A tryptophan, set in a strand among other hydrophobic side chains, marks this site on a cupin domain-containing protein from Phenylobacterium sp. Around the strands run loops bearing aromatic and polar residues. The binder is a nanobody, and both chains are numbered sequentially, without an antibody numbering scheme. Every structure and binding effect described here is computed, not measured.

Target: MPAELTGDIDPTTAWPDNRFAPTANGTSCFVIEVPPDAPYTPPFMHSTETLDYLVVLRGEIYCVLEDGEVLLKTGDICVQRGARHAWSNRTSAPCLLFAVMIDGVSG

Starting nanobody: QVQLVESGGGLVQAGASLRLSCAASGSISNSDGSKLGWYRQAPGKQRELVAAIKTRDDSTNYADSVKGRFTISRDRAKNMVYLQMNSLKPEDTAVYYCNFVKPNPFYSEDSWGQGTQVTVSS

This is the structural model for those sequences.
């Protein structure tokens, strides 16, 4: 199986309908309400070619990584540097996030 | 946005076959992580995945309990997804739901059909 080091034709971050992604060389800045996890759909592991700054404004949320997970509570800051991750809201209430996504260049 | 309508359910005897169909209307992207699938829910039980198909490359995933008996397939031109169910058992009795999942970086957006009843008598 997994030949994962190829510069592969399947760019997992290519979401044509991704309203959150910044334009090339740009930034996006927004507030998003993350609902509780859908009861039958596991959190979606993904990556983006962006530098992301996130702050939990209300509630709490897990950032799920390939080698563990971190609970973020109201007031916590998360910096994502293109790693594979998923968001999981395991509560019964929405989590409110402030986010800045900055278009990145792979080095 | 995506609307899903299931058909093909019914009452059959153990060992029989059924084919479920799901008509999807609306815009379905074939270039992201979207999935179409079938879930089922028996009385008093939680809804569980039966089979899923990725819209990008038609790769499939099956629950262990149905592997080798059920096949999911898709007609991209008609926006149809199918579940061929062979060698049916009484344990397959459930309401079967068609599902569409569109992921975004923070959560997944789900669409569900109203369900179709499959009853397998012994």
């Amino acid at each position: 199986m997994p030949a994962e080091l190829t510069g592969d034709i399947d760019p997992t971050t290519a979401w044509p309908d991704n309203r959150f992604a910044p334009t090339a060389n740009g930034t996006s800045c927004f507030v998003i309400e993350v609902p509780p996890d859908a009861p039958y759909t596991p959190p979606f592991m993904h990556s983006t070619e962006t530098l992301d700054y996130l702050v939990v404004l209300r509630g709490e949320i897990y950032c799920v990584l390939e080698d563990g997970e971190v609970l973020l509570k109201t007031g916590d800051i998360c910096v994502q540097r293109g790693a594979r991750h998923a968001w999981s809201n395991r509560t019964s209430a929405p989590c409110l996030l402030f986010a800045v996504m900055i278009d990145g260049v792979s080095g | 946005q995506v609307q899903l309508v299931e058909s093909g359910g019914g009452l059959v005897q153990a060992g029989a076959s059924l084919r479920l169909s799901c008509a999807a209307s609306g815009s379905i992207s074939n270039s992201d992580g979207s999935k179409l699938g079938w879930y089922r829910q028996a009385p008093g039980k939680q809804r569980e995945l039966v089979a899923a198909i990725k819209t990008r490359d038609d790769s499939t995933n099956y629950a262990d309990s149905v592997k080798g008996r059920f096949t999911i397939s898709r007609d991209r031109a008609k926006n149809m997804v199918y579940l061929q169910m062979n060698s049916l058992k009484p344990e397959d009795t459930a309401v079967y739901y068609c599902n569409f999942v569109k992921p975004n970086p923070f959560y997944s957006e789900d669409s569900w059909g109203q369900g179709t009843q499959v009853t397998v008598s012994s």

At the outset, the binder's CDR3 places Phe106 among the target's Phe20, Phe30, Ile32, Leu54, Trp87 and Leu97, while its framework residues Tyr39, Arg47 and Trp112 meet target Tyr40. Each design is compared with the parent, the best design up to that point.

The binding prediction for D32E with K35Y, both in CDR1, is a large gain. Asp32 lies against target Trp15, whereas the longer Glu32 rests on target Phe44. Lys35 has no steady partner, and Tyr35 only grazes target Thr41. Binder Pro105 also leaves target Asn18. These modest changes do not clearly explain the gain or divide the credit. Both substitutions enter the parent.

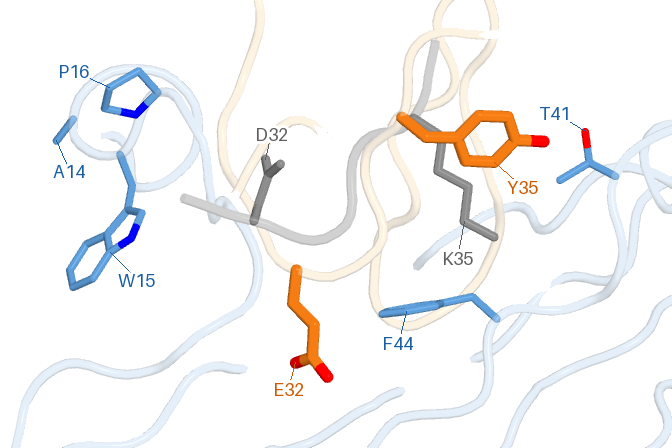
D32E and K35Y near target Trp15, Thr41 and Phe44, with old side chains gray, new ones orange and target residues blue. Only one of the repeated predictions is pictured each time, with dashes for its possible hydrogen bonds; the text counts only contacts that most of the models share.

The S29H variant is expected to bind about as well as the parent. Ser29, in CDR1, just brushes target Asp17, and histidine finds no lasting contact, so little seems to be at stake here. Serine stays.

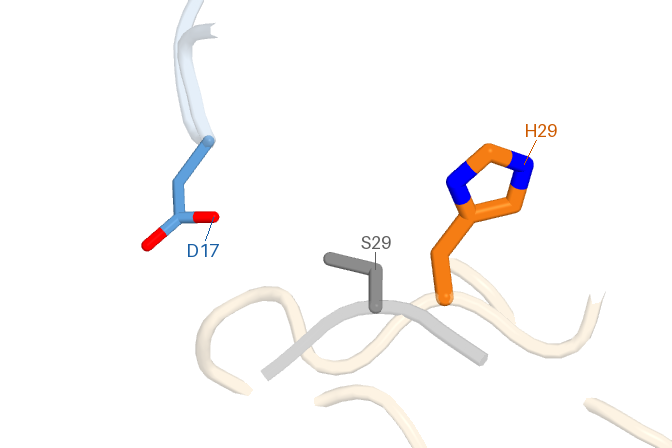
S29H beside target Asp17.

Once K102E and E109L are made in CDR3, the modelled grip is about as tight as the parent's. Lys102 forms a salt bridge with target Asp17 in the starting design, but in the parent it only skims Pro16 and Asp17. Glu102 skims target Trp15 instead, and position 109 has no steady contact either way. Neither substitution is kept.

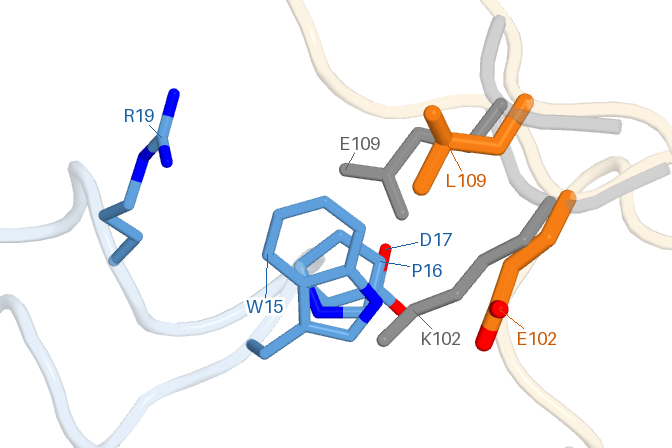
K102E and E109L with target Trp15, Pro16, Asp17 and Arg19.

For F106M with Y107W, the computed result is a large loss. In the parent, Phe106 occupies the hydrophobic pocket around target Trp87, and Tyr107 covers target Ile32, Val34 and Pro35. The variant has no reliably modelled pose. Flexible methionine may fill the pocket poorly, or tryptophan may be too bulky next door. The parent stands.

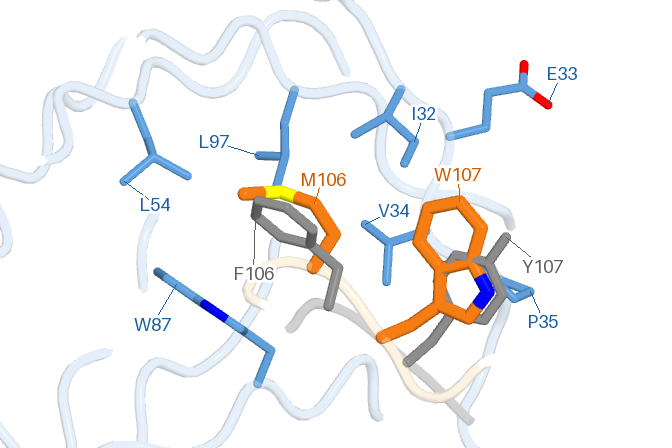
F106M and Y107W with target Ile32, Val34, Pro35, Leu54, Trp87 and Leu97.

The design carrying P103I and Y107D is predicted to bind far less tightly than the parent. Pro103 normally rests on target Phe44, and Tyr107 on the nonpolar patch at Val34. No dependable complex emerges, and the pair is dropped. A short, charged aspartate plausibly suits that patch badly, though replacing proline could also disturb the loop.

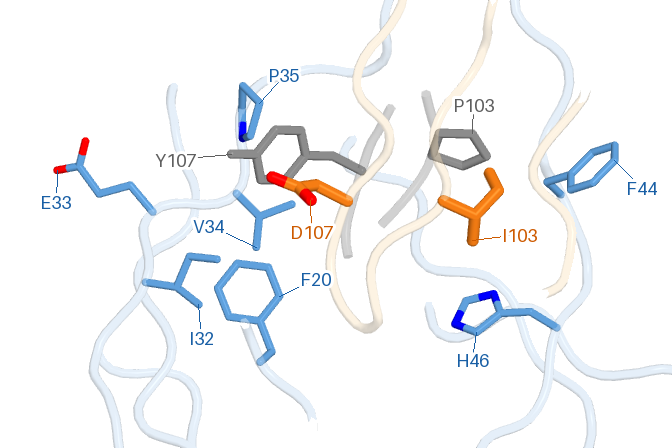
Y107D and P103I with target Ile32, Val34, Pro35 and Phe44.

With Y107S and S108Y in place, the modelled grip is much looser. Ser107 scarcely reaches target Val34 and Pro35. Ser108 lightly touches target Thr41 and Phe44, whereas Tyr108 lies along Pro35, Asp37 and Ala38 and hydrogen-bonds to the Pro36 backbone. The binder shifts: its Tyr35 bonds to the backbone of target Pro39, and its Leu49 meets Pro39 and Tyr40, but its Arg47 and Trp112 leave Tyr40. The new contacts apparently cannot repay those lost, and the design is discarded.

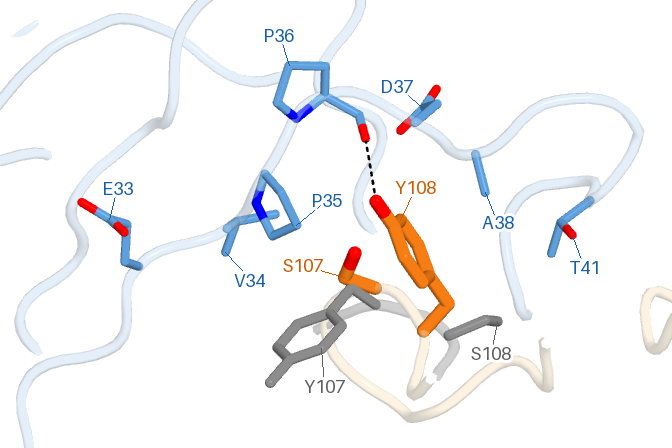
Y107S and S108Y along target Val34 to Ala38 and Thr41.

The prediction for K102L is essentially no change. Leucine gives up the lysine's faint contact with target Pro16 and Asp17 and gains none, suggesting that the positive charge contributes little in this parent. Lysine remains.

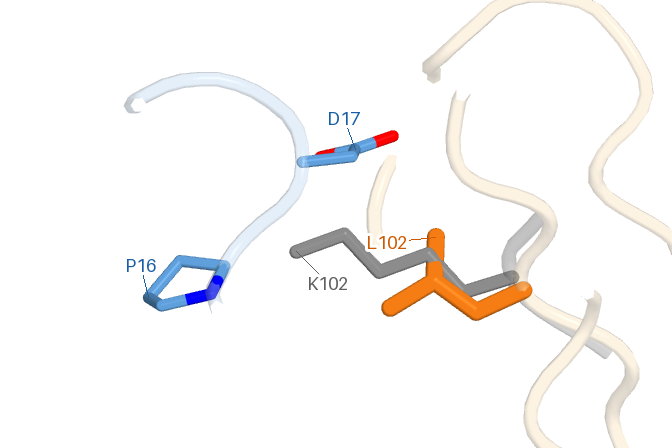
K102L near target Pro16 and Asp17.

The variant combining P105N and F106M is expected to bind far more weakly. Pro105 sits against target Phe20 and His46, with a backbone hydrogen bond to the latter, and Phe106 fills the pocket. The variant cannot be placed with confidence and is set aside. Methionine at 106 recurs in a losing design, which casts suspicion on it without clearing asparagine.

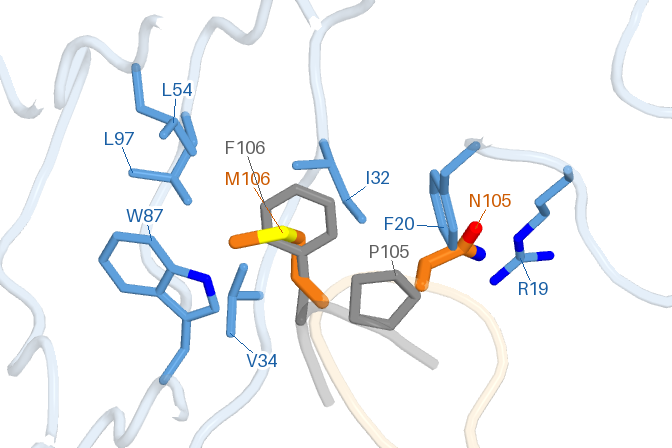
F106M and P105N, laid onto the parent's pose, with target Phe20, Ile32, Leu54, Trp87 and Leu97.

Once P105D is made, the binder is predicted to grip more tightly. Aspartate keeps the contact with target Phe20 and the backbone hydrogen bond to His46, though it no longer packs against that histidine in this model. Proline is evidently dispensable, but no new contact explains the improvement. Asp105 joins the parent.

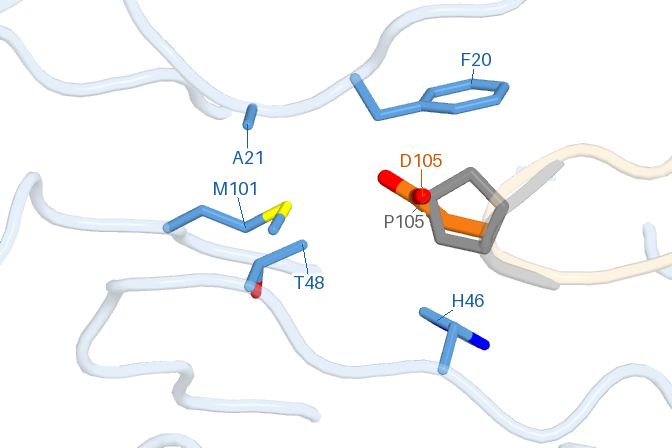
P105D with target Phe20, His46 and Thr48.

The computed effect of P103S with D110E is a gain. Serine, like proline, rests on target Phe44. Asp110 hardly touches target Ala38 and Thr41, while Glu110 packs along Ala38, Tyr40 and Thr41 and hydrogen-bonds to the Tyr40 backbone. Meanwhile, binder Tyr39 stops packing on Tyr40, and binder Asp105 on Phe20. Glutamate's extra reach is a plausible cause, although the substitutions are not tested separately. Both are carried forward.

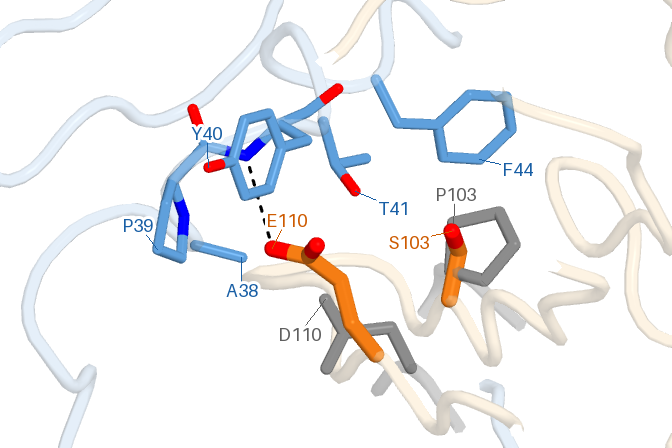
D110E and P103S with target Ala38, Tyr40, Thr41 and Phe44.

The S103Y and E110S design is predicted to bind less tightly than this parent. Tyr103 keeps target Phe44 and adds Thr41 and a hydrogen bond to the Pro42 backbone. Ser110 bonds to target Thr41 but loses glutamate's packing and its bond to Tyr40. Binder Tyr39 returns to Tyr40, while binder Phe106 loses a contact with target Val34. The shorter reach at 110 may outweigh the additions, and the parent is retained.

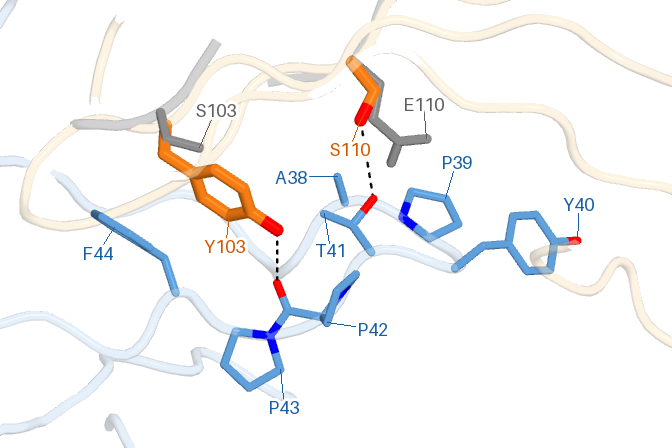
E110S and S103Y along target Ala38 to Phe44.

After S31A in CDR1, the modelled grip is about the same. Serine grazes target Asn18, whereas alanine rests on Asp17, and binder Glu110 picks up hydrogen bonds to target Thr41. The added contacts bring no clear benefit, so serine stays.

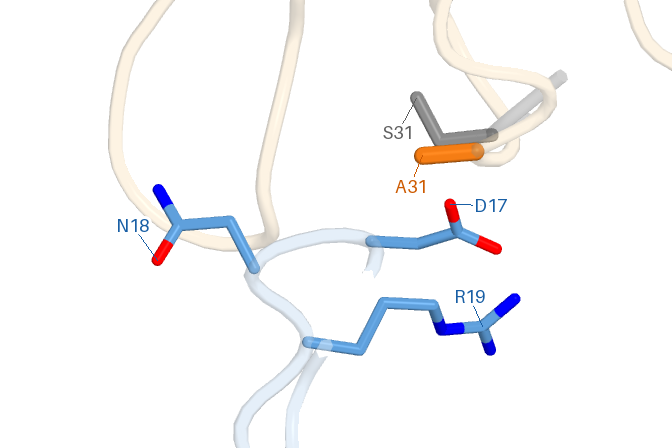
S31A beside target Asp17, Asn18 and Arg19.

The binding prediction for G33S with F106G is a large loss. Gly33, in CDR1, only brushes target Phe44, while Phe106 reaches deep among the strands. The variant lacks a credible pose and is dropped. Glycine would leave the pocket empty, the likelier cause, though serine's part is unknown.

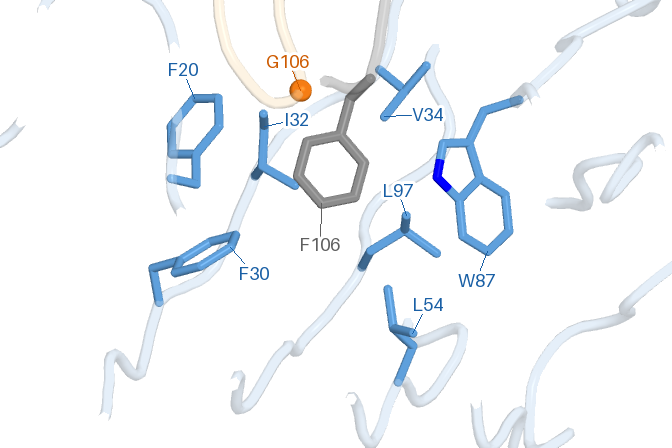
F106G, laid onto the parent's pose, with target Phe20, Phe30, Ile32, Val34, Leu54, Trp87 and Leu97.

The variant with G33D and Y107R is expected to bind much more weakly. It adds one charge beside target Phe44 and another where tyrosine covers Ile32, Val34 and Pro35. Either could be unwelcome on such nonpolar surfaces, but the pose is too uncertain to tell. The parent is unchanged.

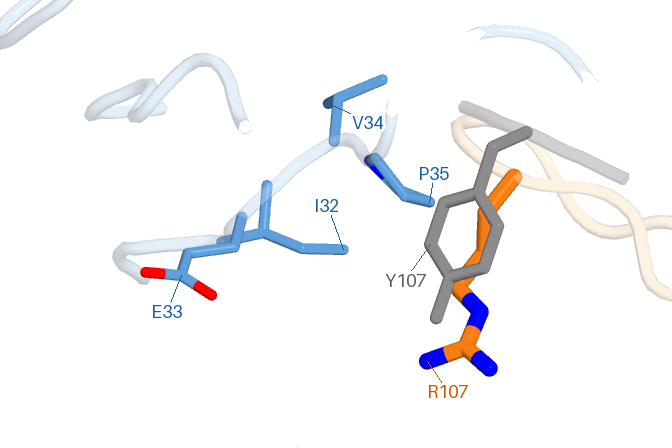
Y107R with target Ile32, Glu33, Val34 and Pro35.

Once S31L and F106V are made, the predicted grip is far looser. Ser31 has only a glancing contact with target Asn18, so the loss of Phe106 from the pocket looks more consequential. Valine is hydrophobic but probably too short to span it. No trustworthy pose results, and neither substitution is adopted.

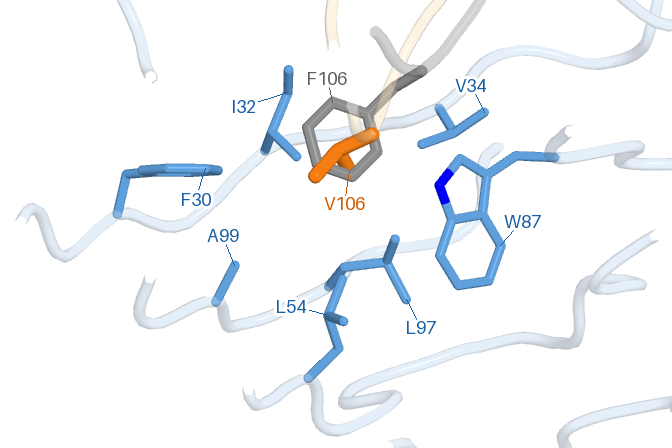
F106V with target Phe30, Ile32, Val34, Leu54, Trp87 and Leu97.

For S103Q with E110F, the computed outcome is a large loss. Glutamine preserves the contact with target Phe44. Phe110 still meets target Ala38 and Thr41, but it leaves Tyr40, and its ring cannot supply glutamate's hydrogen bond. Binder Tyr39 also loses a bond to the Tyr40 backbone, while binder Val101 and Phe106 part from target Thr41 and Val34, respectively. A weakened hold on the Tyr40 loop may be responsible. The parent stays.

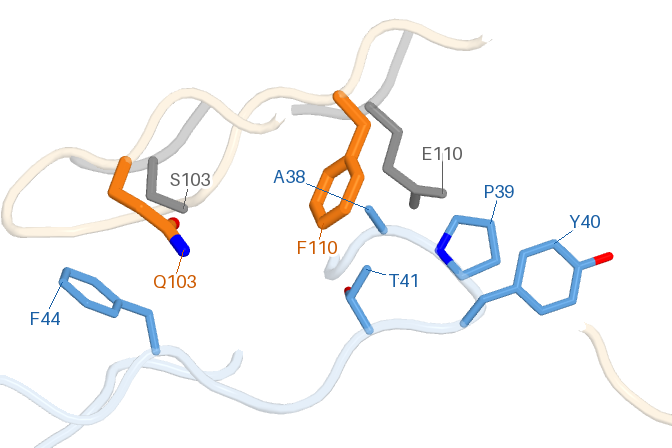
E110F and S103Q with target Ala38, Tyr40, Thr41 and Phe44.

The design with E32Y and Y107K is predicted to bind far less tightly. It replaces the glutamate on target Phe44 and the ring over target Ile32, Val34 and Pro35, and it yields no reliable pose. Lysine probably covers that patch poorly, although Tyr32 may share the blame. This pair is also left behind.

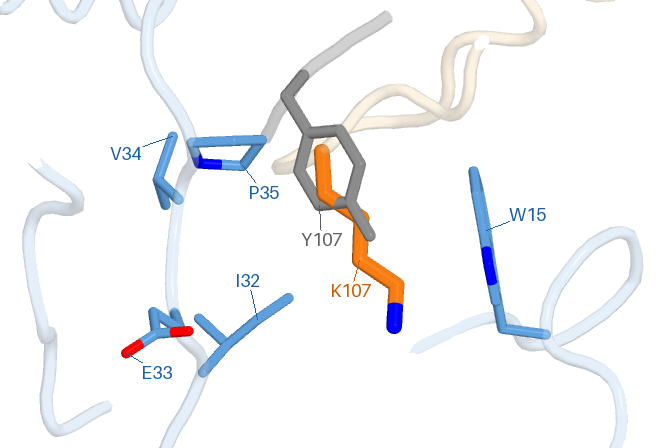
Y107K with target Ile32, Glu33, Val34 and Pro35.

The best design overall carries D32E, K35Y, P103S, P105D and D110E. It has a confidently modelled interface and is predicted to bind far better than the starting nanobody.

Final nanobody: QVQLVESGGGLVQAGASLRLSCAASGSISNSEGSYLGWYRQAPGKQRELVAAIKTRDDSTNYADSVKGRFTISRDRAKNMVYLQMNSLKPEDTAVYYCNFVKSNDFYSEESWGQGTQVTVSS

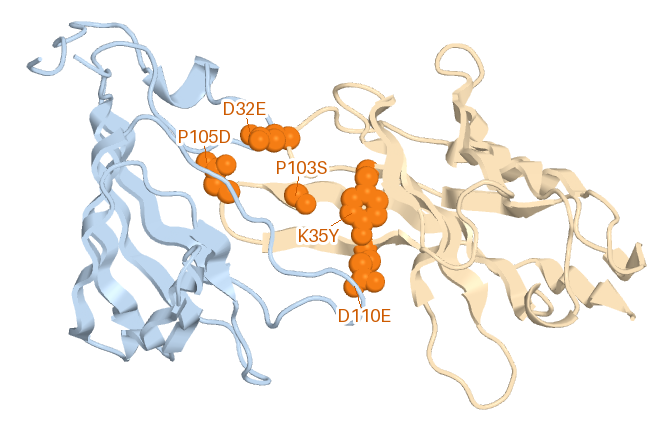
The whole final complex, target pale blue and binder pale orange, with side chains that differ from the start as orange spheres.

The predictions favor a binder with phenylalanine at 106, filling the pocket around target Trp87, and tyrosine at 107, covering target Ile32, Val34 and Pro35. Every design replacing either fares far worse, though always alongside a second substitution. Around this core they favor Asp105 at target His46, and Glu32 (introduced with Tyr35) and Ser103 against target Phe44. At 110 they favor a long polar side chain, glutamate, reaching the backbone of target Tyr40, a residue also held by the binder's Tyr39, Arg47 and Trp112. Binder positions 29, 31, 102 and 109 appear to offer little. The changes to avoid are smaller or flexible residues at 106, charge or a different ring size at 107, and new contacts gained at the expense of the hold on target Tyr40.